# Redesigning a minibinder against a DUF6968 domain-containing protein

The target is a DUF6968 domain-containing protein from Gemmatimonadota.

Target sequence: MDGAMSYVASVDLVAIDQAGKEVPVVFRVGAPEKVSSEEWRCHVSLDGLQEGLGFIHGADSMQALSLALGLAVTLLREFVARGGRLLYAGEQNKPLDESEWPLESYFGWLGDSPRAT

Starting binder: QFLSLFYILSYLLYVVERQYSEIARLIKSGVKDSDYIAKRLRIVKRQEEKNMETFKRILKQNQ

Predicted structure:
Amino acid sequence: MDGAMSYVASVDLVAIDQAGKEVPVVFRVGAPEKVSSEEWRCHVSLDGLQEGLGFIHGADSMQALSLALGLAVTLLREFVARGGRLLYAGEQNKPLDESEWPLESYFGWLGDSPRAT
Amino acid sequence: QFLSLFYILSYLLYVVERQYSEIARLIKSGVKDSDYIAKRLRIVKRQEEKNMETFKRILKQNQ
Repeated sequence: MDGAMSYVASVDLVAIDQAGKEVPVVFRVGAPEKVSSEEWRCHVSLDGLQEGLGFIHGADSMQALSLALGLAVTLLREFVARGGRLLYAGEQNKPLDESEWPLESYFGWLGDSPRAT
Repeated sequence: QFLSLFYILSYLLYVVERQYSEIARLIKSGVKDSDYIAKRLRIVKRQEEKNMETFKRILKQNQ
């Protein structure tokens, strides 16, 4: 509990907003954790873009993982929809077609973000 | 910043809406008994409460 989270997946990115401001972003997801017989939680991080997301709760490990990823993807999609760009960290000096992080290649299989609200 | 908070809340409310829609479909089908439905409702309510605690913490941290 010393702040060292057990992560199952991670990618380091740079977010560039429409004005050209660059911010390092760390996208990580942890192993789902059982809280009780009918409650699981999954840690998700998008530090740099949205600090302190934390645990998302679900009924089982699959749901907790799915909901945590869905939150992160929703925020990333909205950032891109507002004119932002996502690059692999450390590749800002390369041509865009080599450095751009392809969000929808990672997550396009999951369908669109919720937009009904 | 402020816009991100809006999308977080919208996402969490959407998640709850989907789960209640699933439960409504189960009630309409008649396949599950009332004890099962009550259990599902308790689980969804607990998830909503915990995820809203997460949202409130994020909201407070963005003050």

Every structure and binding effect here is computed, not measured.

## 1. Gln19→Glu

With Gln19→Glu installed, the design is predicted to be an equivalent binder. In the binder's first helix, Gln19 only grazes target Gln63, whereas glutamate forms a hydrogen bond with it. A carboxylate is a good acceptor, but its bond must compete with water, which may explain the lack of benefit. The starting design remains the current lead.

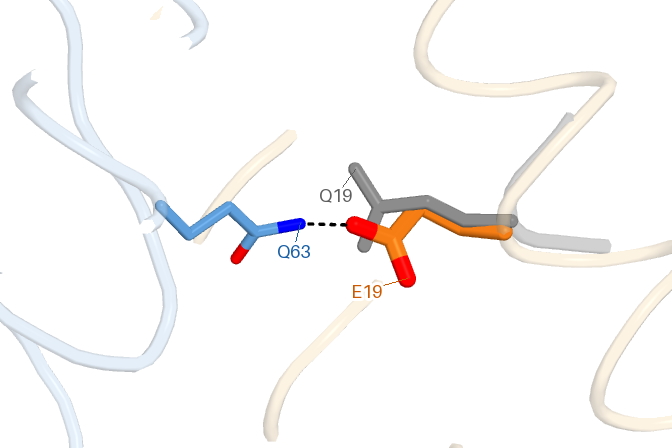
Gln19→Glu beside target Gln63, with the old side chain gray, the new one orange and target residues blue. The close-ups each come from a single predicted structure, whose polar contacts are dashed; only those that persist from model to model count as bonds in the text.

## 2. Gln1→Ser, Gln19→Glu, Gln47→Val and Lys50→Asp

Basically, Gln1→Ser, Gln19→Glu, Gln47→Val and Lys50→Asp together push predicted binding upward. The binder's first residue skims target Gln50 before and after, and Glu19 again bonds to target Gln63. In the second helix, Gln47 rests on target Gly58, while the compact, nonpolar Val47 also covers target Glu39 and His57. Binder Asp50 keeps the lysine's contact with His57, although it brings a negative charge near Glu39.

The valine's broader packing is a plausible source of the gain, but no mutant isolates it. All four swaps are carried forward in the current lead.

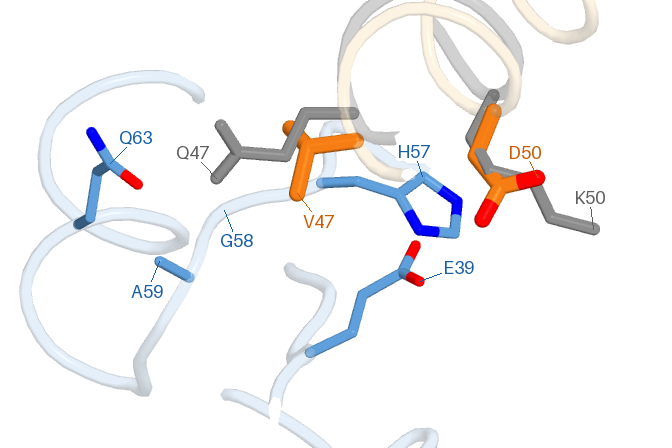
Gln47→Val and Lys50→Asp with target Glu39, His57, Gly58, Ala59 and Gln63.

## 3. Asn51→His

Put simply, Asn51→His is expected to make this binder stick less tightly. Asn51, in the second helix, lies against target His57 and hydrogen-bonds to its backbone. Histidine preserves both interactions and adds packing on target Ile56, but binder Val47 loses touch with target Glu39. The larger ring may disturb how the helix sits against this target strand. Asn51 stays.

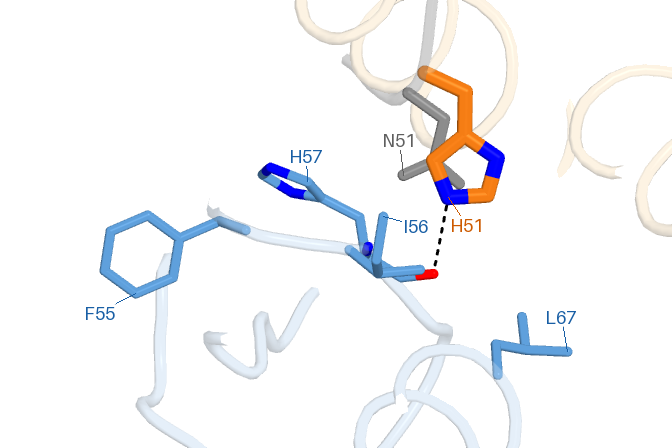
Asn51→His with target Phe55, Ile56, His57 and Leu67.

## 4. Ile58→Phe

The prediction for Ile58→Phe is impaired binding to the target. Late in the second helix, Ile58 meets Leu53 in a target loop, a natural pairing of aliphatic side chains. Phenylalanine lies against target Gln50 and Gly52 instead. Binder Ser4 gains a hydrogen bond to that glutamine, while binder Ile8 stops packing on it. Giving up the leucine for a more polar surface seems a poor trade, and the swap is dropped.

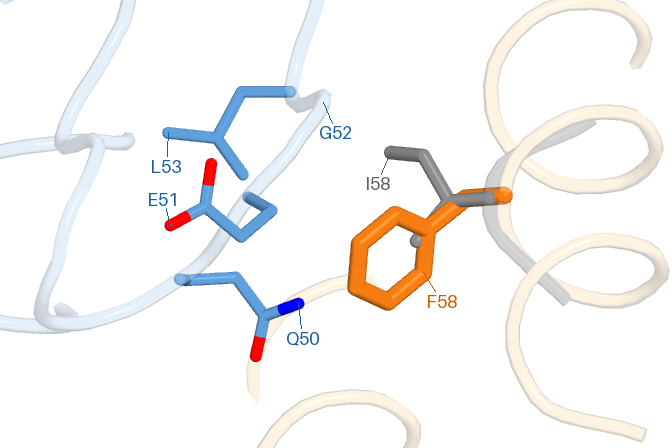
Ile58→Phe with target Gln50, Glu51, Gly52 and Leu53.

## 5. Ile8→His, Ile43→Asn, Arg46→Lys and Asn51→Met

Should Ile8→His, Ile43→Asn, Arg46→Lys and Asn51→Met be adopted, the target is expected to be held far more weakly. The mutant has no reliable modelled pose, so only the old contacts offer clues.

In the current lead, Ile8 nestles against target Gln50, Leu71 and Leu75, Ile43 covers target Glu38 and Ala59, and Arg46 forms a salt bridge with Glu38. The swaps make both isoleucine sites polar, and methionine lacks the amide with which Asn51 bonds to the target backbone. Any of these changes could contribute, and none is kept.

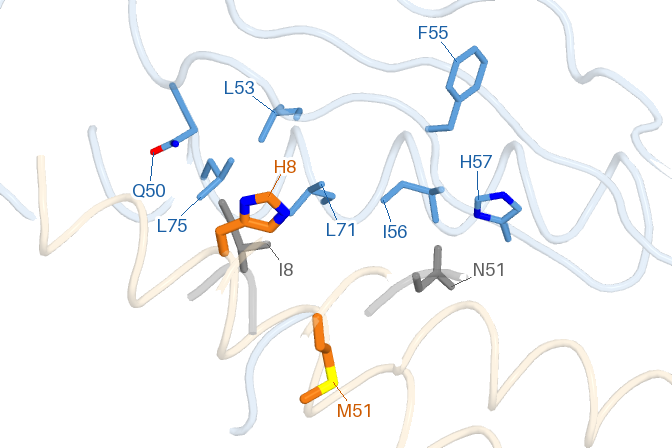
Ile8→His and Asn51→Met with target Gln50, Leu53, Phe55, Ile56, His57, Leu71 and Leu75.

## 6. Leu3→Ala

With Leu3→Ala installed, the binder should prove about as good as the current lead, by prediction. At the start of the first helix, Leu3 leans on target Arg82, which alanine can hardly reach. Packing against such a long, flexible side chain appears to be worth little here. The current lead keeps its leucine.

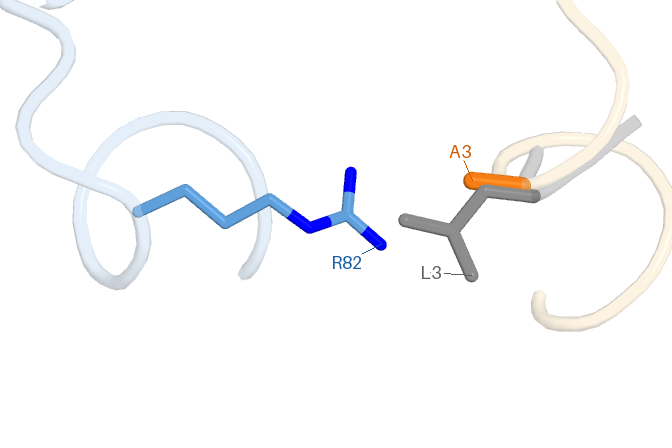
Leu3→Ala beside target Arg82.

## 7. Ile43→Tyr

Basically, Ile43→Tyr pushes predicted binding sharply downward. Ile43 sits in the second helix against target Glu38 and Ala59, both in loops. With tyrosine, no dependable pose emerges. A long, rigid aromatic side chain may not fit the space that isoleucine occupies, though no modelled contact confirms a clash. This single swap is enough for a large loss, and Ile43 stays.

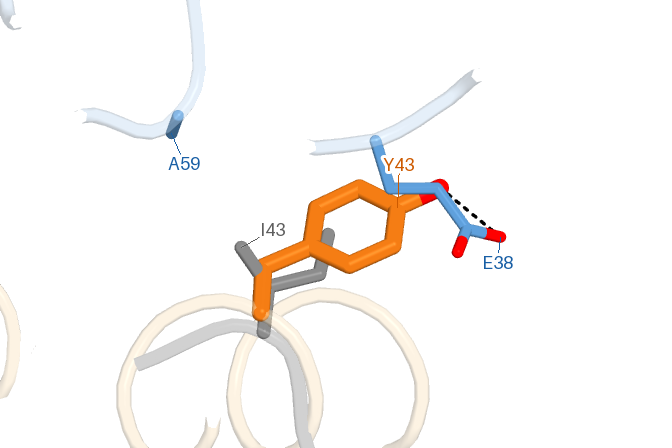
Ile43→Tyr with target Glu38 and Ala59.

## 8. Tyr7→Ile

Put simply, Tyr7→Ile makes this binder stick more tightly in the prediction. Tyr7, in the first helix, packs on target Glu78 and hydrogen-bonds to it. Isoleucine gives up the bond, keeps the packing and also reaches target Leu75, which binder Ile8 already touches.

Extending this hydrophobic cluster probably pays more than a polar bond that water could supply equally well. Ile7 becomes part of the current lead.

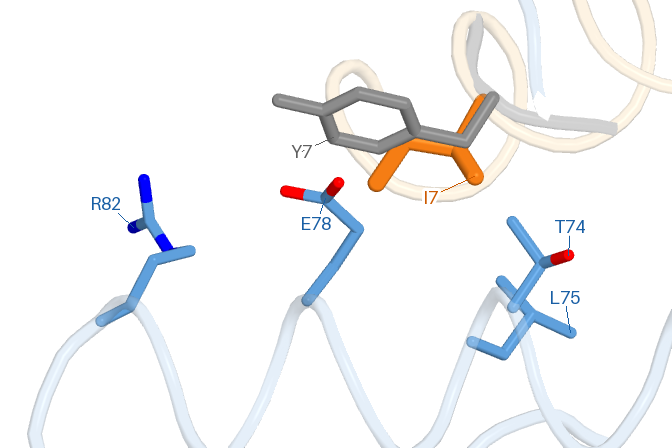
Tyr7→Ile with target Thr74, Leu75, Glu78 and Arg82.

## 9. Tyr11→Met, Tyr14→Trp, Asp50→Tyr and Ile58→Val

For Tyr11→Met, Tyr14→Trp, Asp50→Tyr and Ile58→Val, the computed result is severely impaired binding. The mutant cannot be placed on the target with confidence.

In the current lead, Tyr11 hydrogen-bonds to the backbone of target Leu67 and Leu71 and packs on target Gly70, Leu71 and Pro114. Methionine offers neither its ring nor its hydroxyl. The other swaps add bulk where binder Tyr14 meets Pro114 and binder Asp50 meets target His57, and shorten the side chain facing target Leu53. Losing Tyr11 is a reasonable suspect, but the effects cannot be separated. All four are discarded.

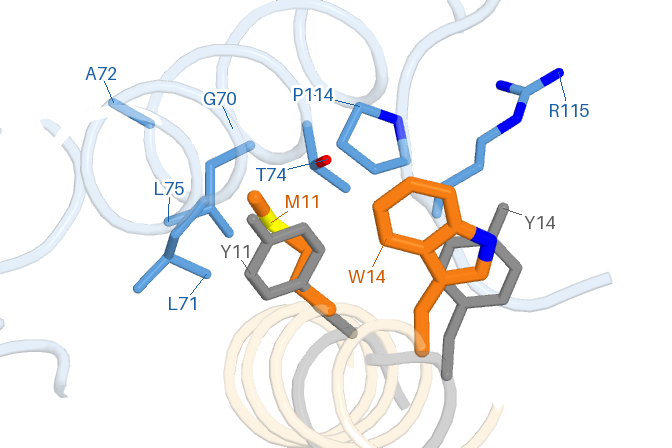
Tyr11→Met and Tyr14→Trp, overlaid on the earlier design's pose, with target Gly70, Leu71, Ala72, Thr74, Leu75, Pro114 and Arg115.

## 10. Leu3→Lys, Lys39→Arg, Ile43→Phe and Arg46→Glu

Should Leu3→Lys, Lys39→Arg, Ile43→Phe and Arg46→Glu be adopted, the predicted hold on the target becomes much weaker. Binder Lys3 still packs on target Arg82, but now sets positive against positive. Binder Glu46 likewise puts a negative charge near target Glu39, which the arginine only brushed. Binder position 39 grazes target Glu38 either way, and Phe43 keeps Glu38 but loses target Ala59.

Repulsion may contribute, as may the ring at position 43, given the tyrosine result. The current lead is unchanged.

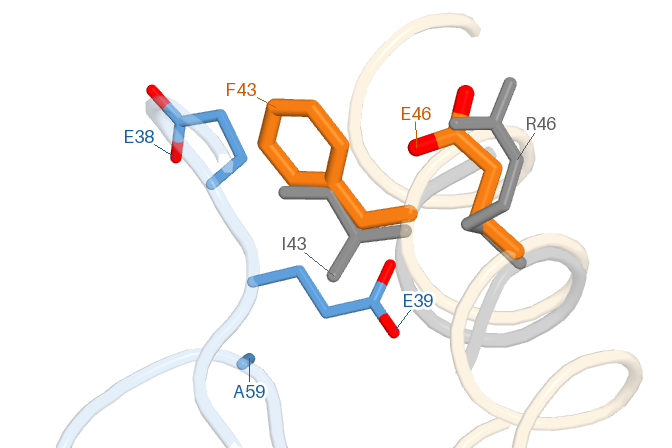
Ile43→Phe and Arg46→Glu with target Glu38, Glu39 and Ala59.

## 11. Arg57→Asn

With Arg57→Asn installed, the prediction is for an equivalent binder. In the starting design, this second-helix arginine hydrogen-bonds to the backbone of target Gly52 and Leu53. In the current lead it has no lasting target contact, and neither does asparagine, so there is apparently little to lose. Arg57 is retained.

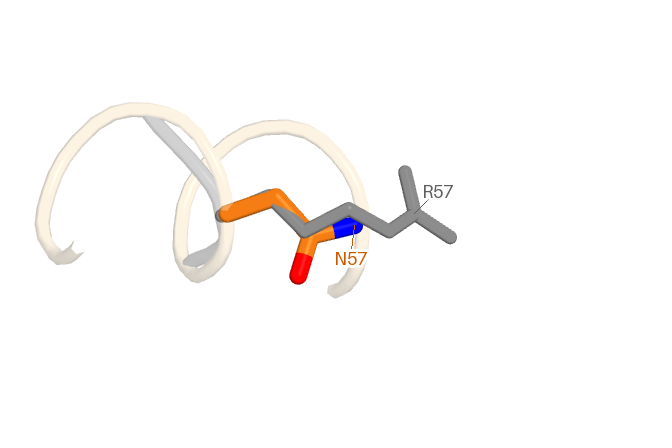
Arg57→Asn, with no target residue near enough to draw.

## 12. Ser4→Glu, Ile8→Leu, Tyr11→Phe and Asn51→Lys

Basically, Ser4→Glu, Ile8→Leu, Tyr11→Phe and Asn51→Lys drive predicted binding far downward. No trustworthy pose is found. Binder Ser4 only skims target Gln50 and Leu75, but the other sites are closely engaged. Leucine moves the branch point of Ile8, which fits against target Gln50, Leu53, Leu71 and Leu75. Phenylalanine removes the hydroxyl of Tyr11, and lysine replaces the short amide of Asn51.

Even conservative swaps may be costly when backbone hydrogen bonds on both sides of the interface are put at risk together. No single swap can be blamed, and none is kept.

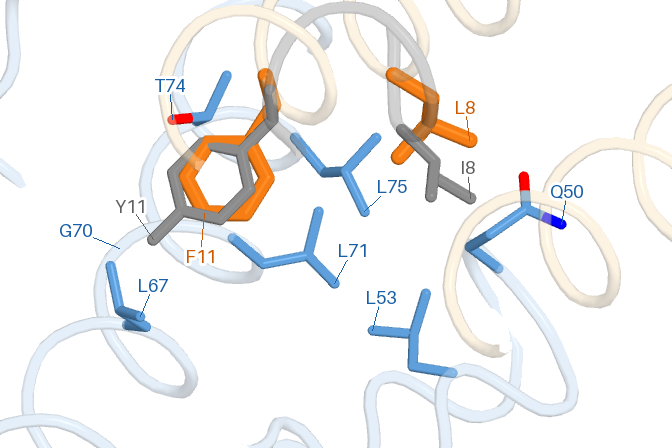
Tyr11→Phe and Ile8→Leu with target Gln50, Leu53, Leu67, Gly70, Leu71, Thr74 and Leu75.

## 13. Val31→Lys

Put simply, Val31→Lys is expected to leave this binder sticking just as before. The position lies in a binder loop, where neither side chain makes a steady contact with the target. A new charge there presumably just faces solvent. The current lead keeps Val31.

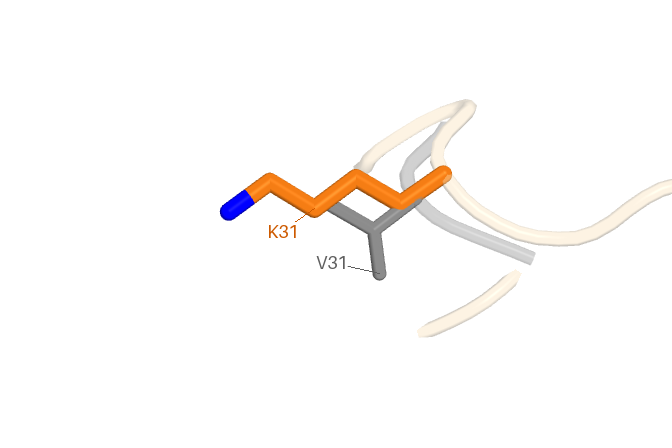
Val31→Lys, with no target residue within drawing range.

## 14. Leu12→Ile

The computed result for Leu12→Ile is essentially unaltered binding. Leu12, in the first helix, only brushes target Ile56, and isoleucine has no stable contact with the target. The hydrogen bond from binder Asn62 to target Gln50 also disappears. Neither interaction seems to carry much weight, and Leu12 stays.

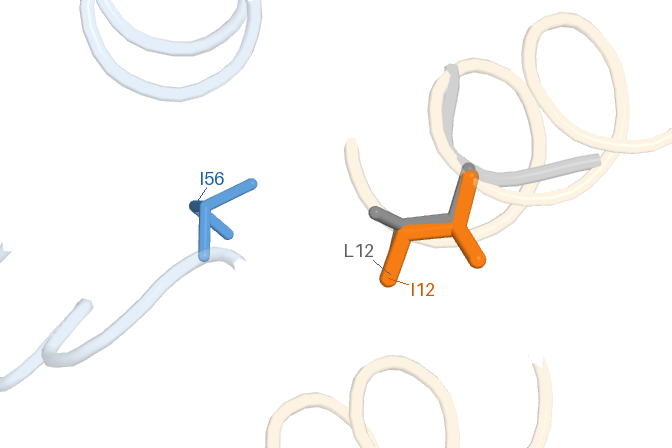
Leu12→Ile beside target Ile56.

## 15. Ser1→Tyr, Ser4→Tyr, Asp50→Leu and Asn51→Ile

Should Ser1→Tyr, Ser4→Tyr, Asp50→Leu and Asn51→Ile be adopted, the target is predicted to be held much more loosely. Binder Tyr1 merely grazes target Leu49 and Gln50, while Tyr4 packs on both and on target Leu75 and Glu78, far beyond the serine's light touch. In the second helix, Leu50 leaves target His57 and only skims target Phe55 and Ile56, and Ile51 loses the asparagine's contacts entirely.

The binder shifts. Its Tyr11, Lys39 and Ile43 find target Thr74, Ala59 and Gly58 respectively, but Ile43 leaves target Glu38, and Val47 leaves target Glu39 and His57. The new packing apparently cannot replace the grip around His57. The mutant is set aside.

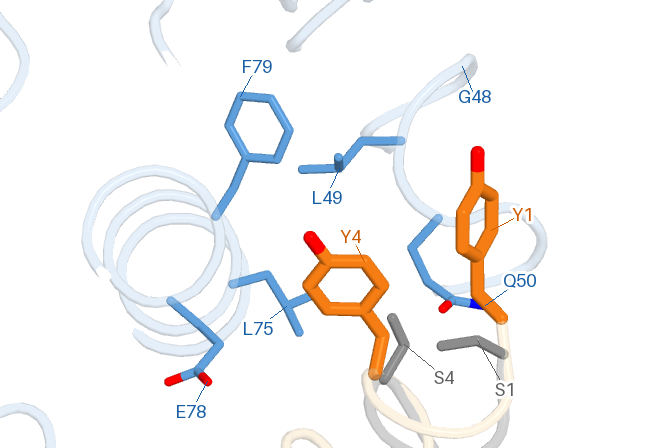
Ser4→Tyr and Ser1→Tyr with target Gly48, Leu49, Gln50, Leu75, Glu78 and Phe79.

## 16. Leu3→Gln

With Leu3→Gln installed, the design is expected to be an equivalent binder. Glutamine keeps the leucine's packing on target Arg82 and adds hydrogen bonds to it and to target Glu78, while binder Asn62 loses its bond to target Gln50. Since alanine also does about as well, this site seems to tolerate varied uncharged side chains without rewarding extra contacts. Leu3 remains.

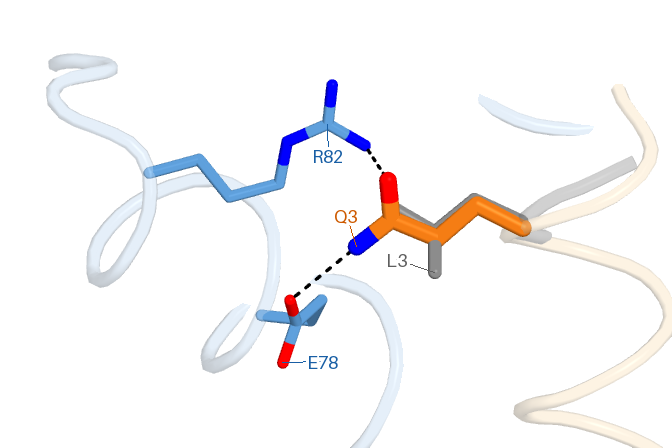
Leu3→Gln with target Glu78 and Arg82.

## 17. Glu19→Thr

Basically, Glu19→Thr pushes predicted binding downward. The shorter threonine loses the hydrogen bond to target Gln63 and only grazes that residue and target Leu67. Binder Tyr11 and Phe55 gain packing on target Thr74 and Ile56 respectively, but binder Ile7 loses target Leu75, and binder Ile8 loses target Leu71.

Glutamine matches glutamate in the starting design without that bond, so the bond alone is a doubtful explanation. Threonine, being β-branched and less suited to helices, may instead unsettle the first helix's packing. Glu19 stays.

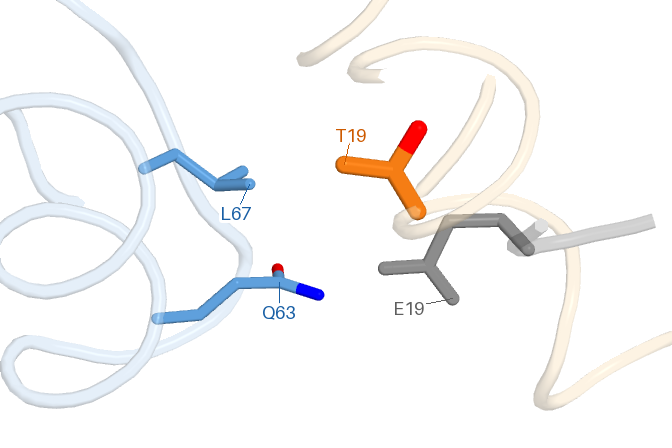
Glu19→Thr with target Gln63 and Leu67.

## 18. Ser4→Glu, Ile8→Val, Leu12→Met and Asp50→Pro

Put simply, Ser4→Glu, Ile8→Val, Leu12→Met and Asp50→Pro are predicted to make this binder stick far less tightly. Binder Glu4 gains packing on target Leu75 and a salt bridge with target Arg82, and Met12 brushes target Ile56 as leucine does. The smaller Val8 keeps target Leu71 and Leu75 but loses target Gln50 and Leu53. Pro50 still touches target His57, though proline lacks the backbone NH that a helix needs. Binder Val47 and Asn62 also lose target Glu39 and Gln50 respectively.

Thinner packing and a strained helix could each outweigh the salt bridge. None of these swaps is kept.

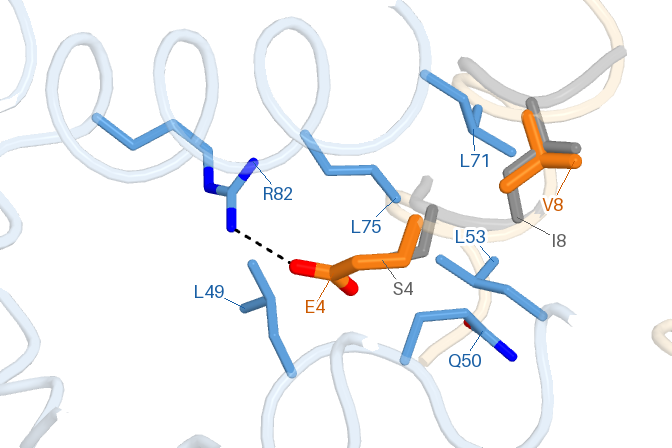
Ile8→Val and Ser4→Glu with target Leu49, Gln50, Leu53, Leu71, Leu75 and Arg82.

## What this target wants from a binder

The best design is mutant 8, which carries Gln1→Ser, Tyr7→Ile, Gln19→Glu, Gln47→Val and Lys50→Asp. It is predicted to bind far better than the starting design, and its interface is modelled with confidence.

Final binder: SFLSLFIILSYLLYVVEREYSEIARLIKSGVKDSDYIAKRLRIVKRVEEDNMETFKRILKQNQ

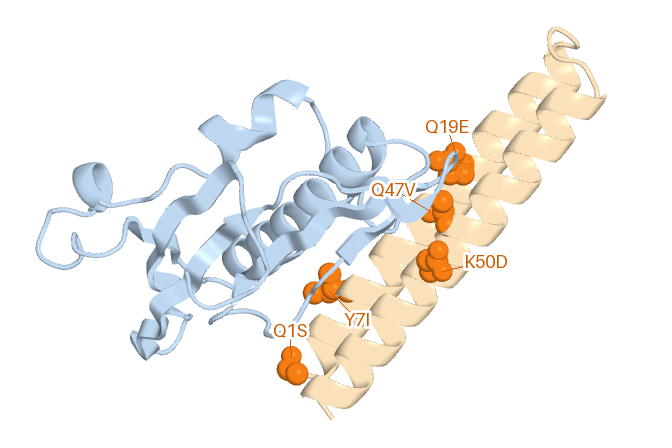
The whole final complex, with the target pale blue, the binder pale orange and the side chains that differ from the start as orange spheres.

On the binder's first helix, the predictions favor aliphatic packing from Ile7 and Ile8 around target Leu71 and Leu75. Tyr11 supplies a ring and backbone hydrogen bonds, flanked by Tyr14 on target Pro114 and Val15 on target Leu67. Position 19 does better with glutamate than threonine. The case for Ile8 and Tyr11 rests on their contacts and on combined swaps, since neither is changed alone.

On the second helix, they favor compact side chains along the target's strand and loops: Ile43 at target Ala59, Val47 over target His57 and Gly58, and Ile58 on target Leu53. Between these, the small polar Asn51 and Thr54 bond to the backbone of target His57 and Phe55.

The predictions argue against rings at binder positions 43, 51 and 58 and, less certainly, against helical proline or further like-charge pairs. Binder positions 3, 12, 31 and 57 tolerate the single swaps tried. Added hydrogen bonds alone bring no computed gain, so the better prospect is snug nonpolar packing that preserves the bonds to the target's backbone.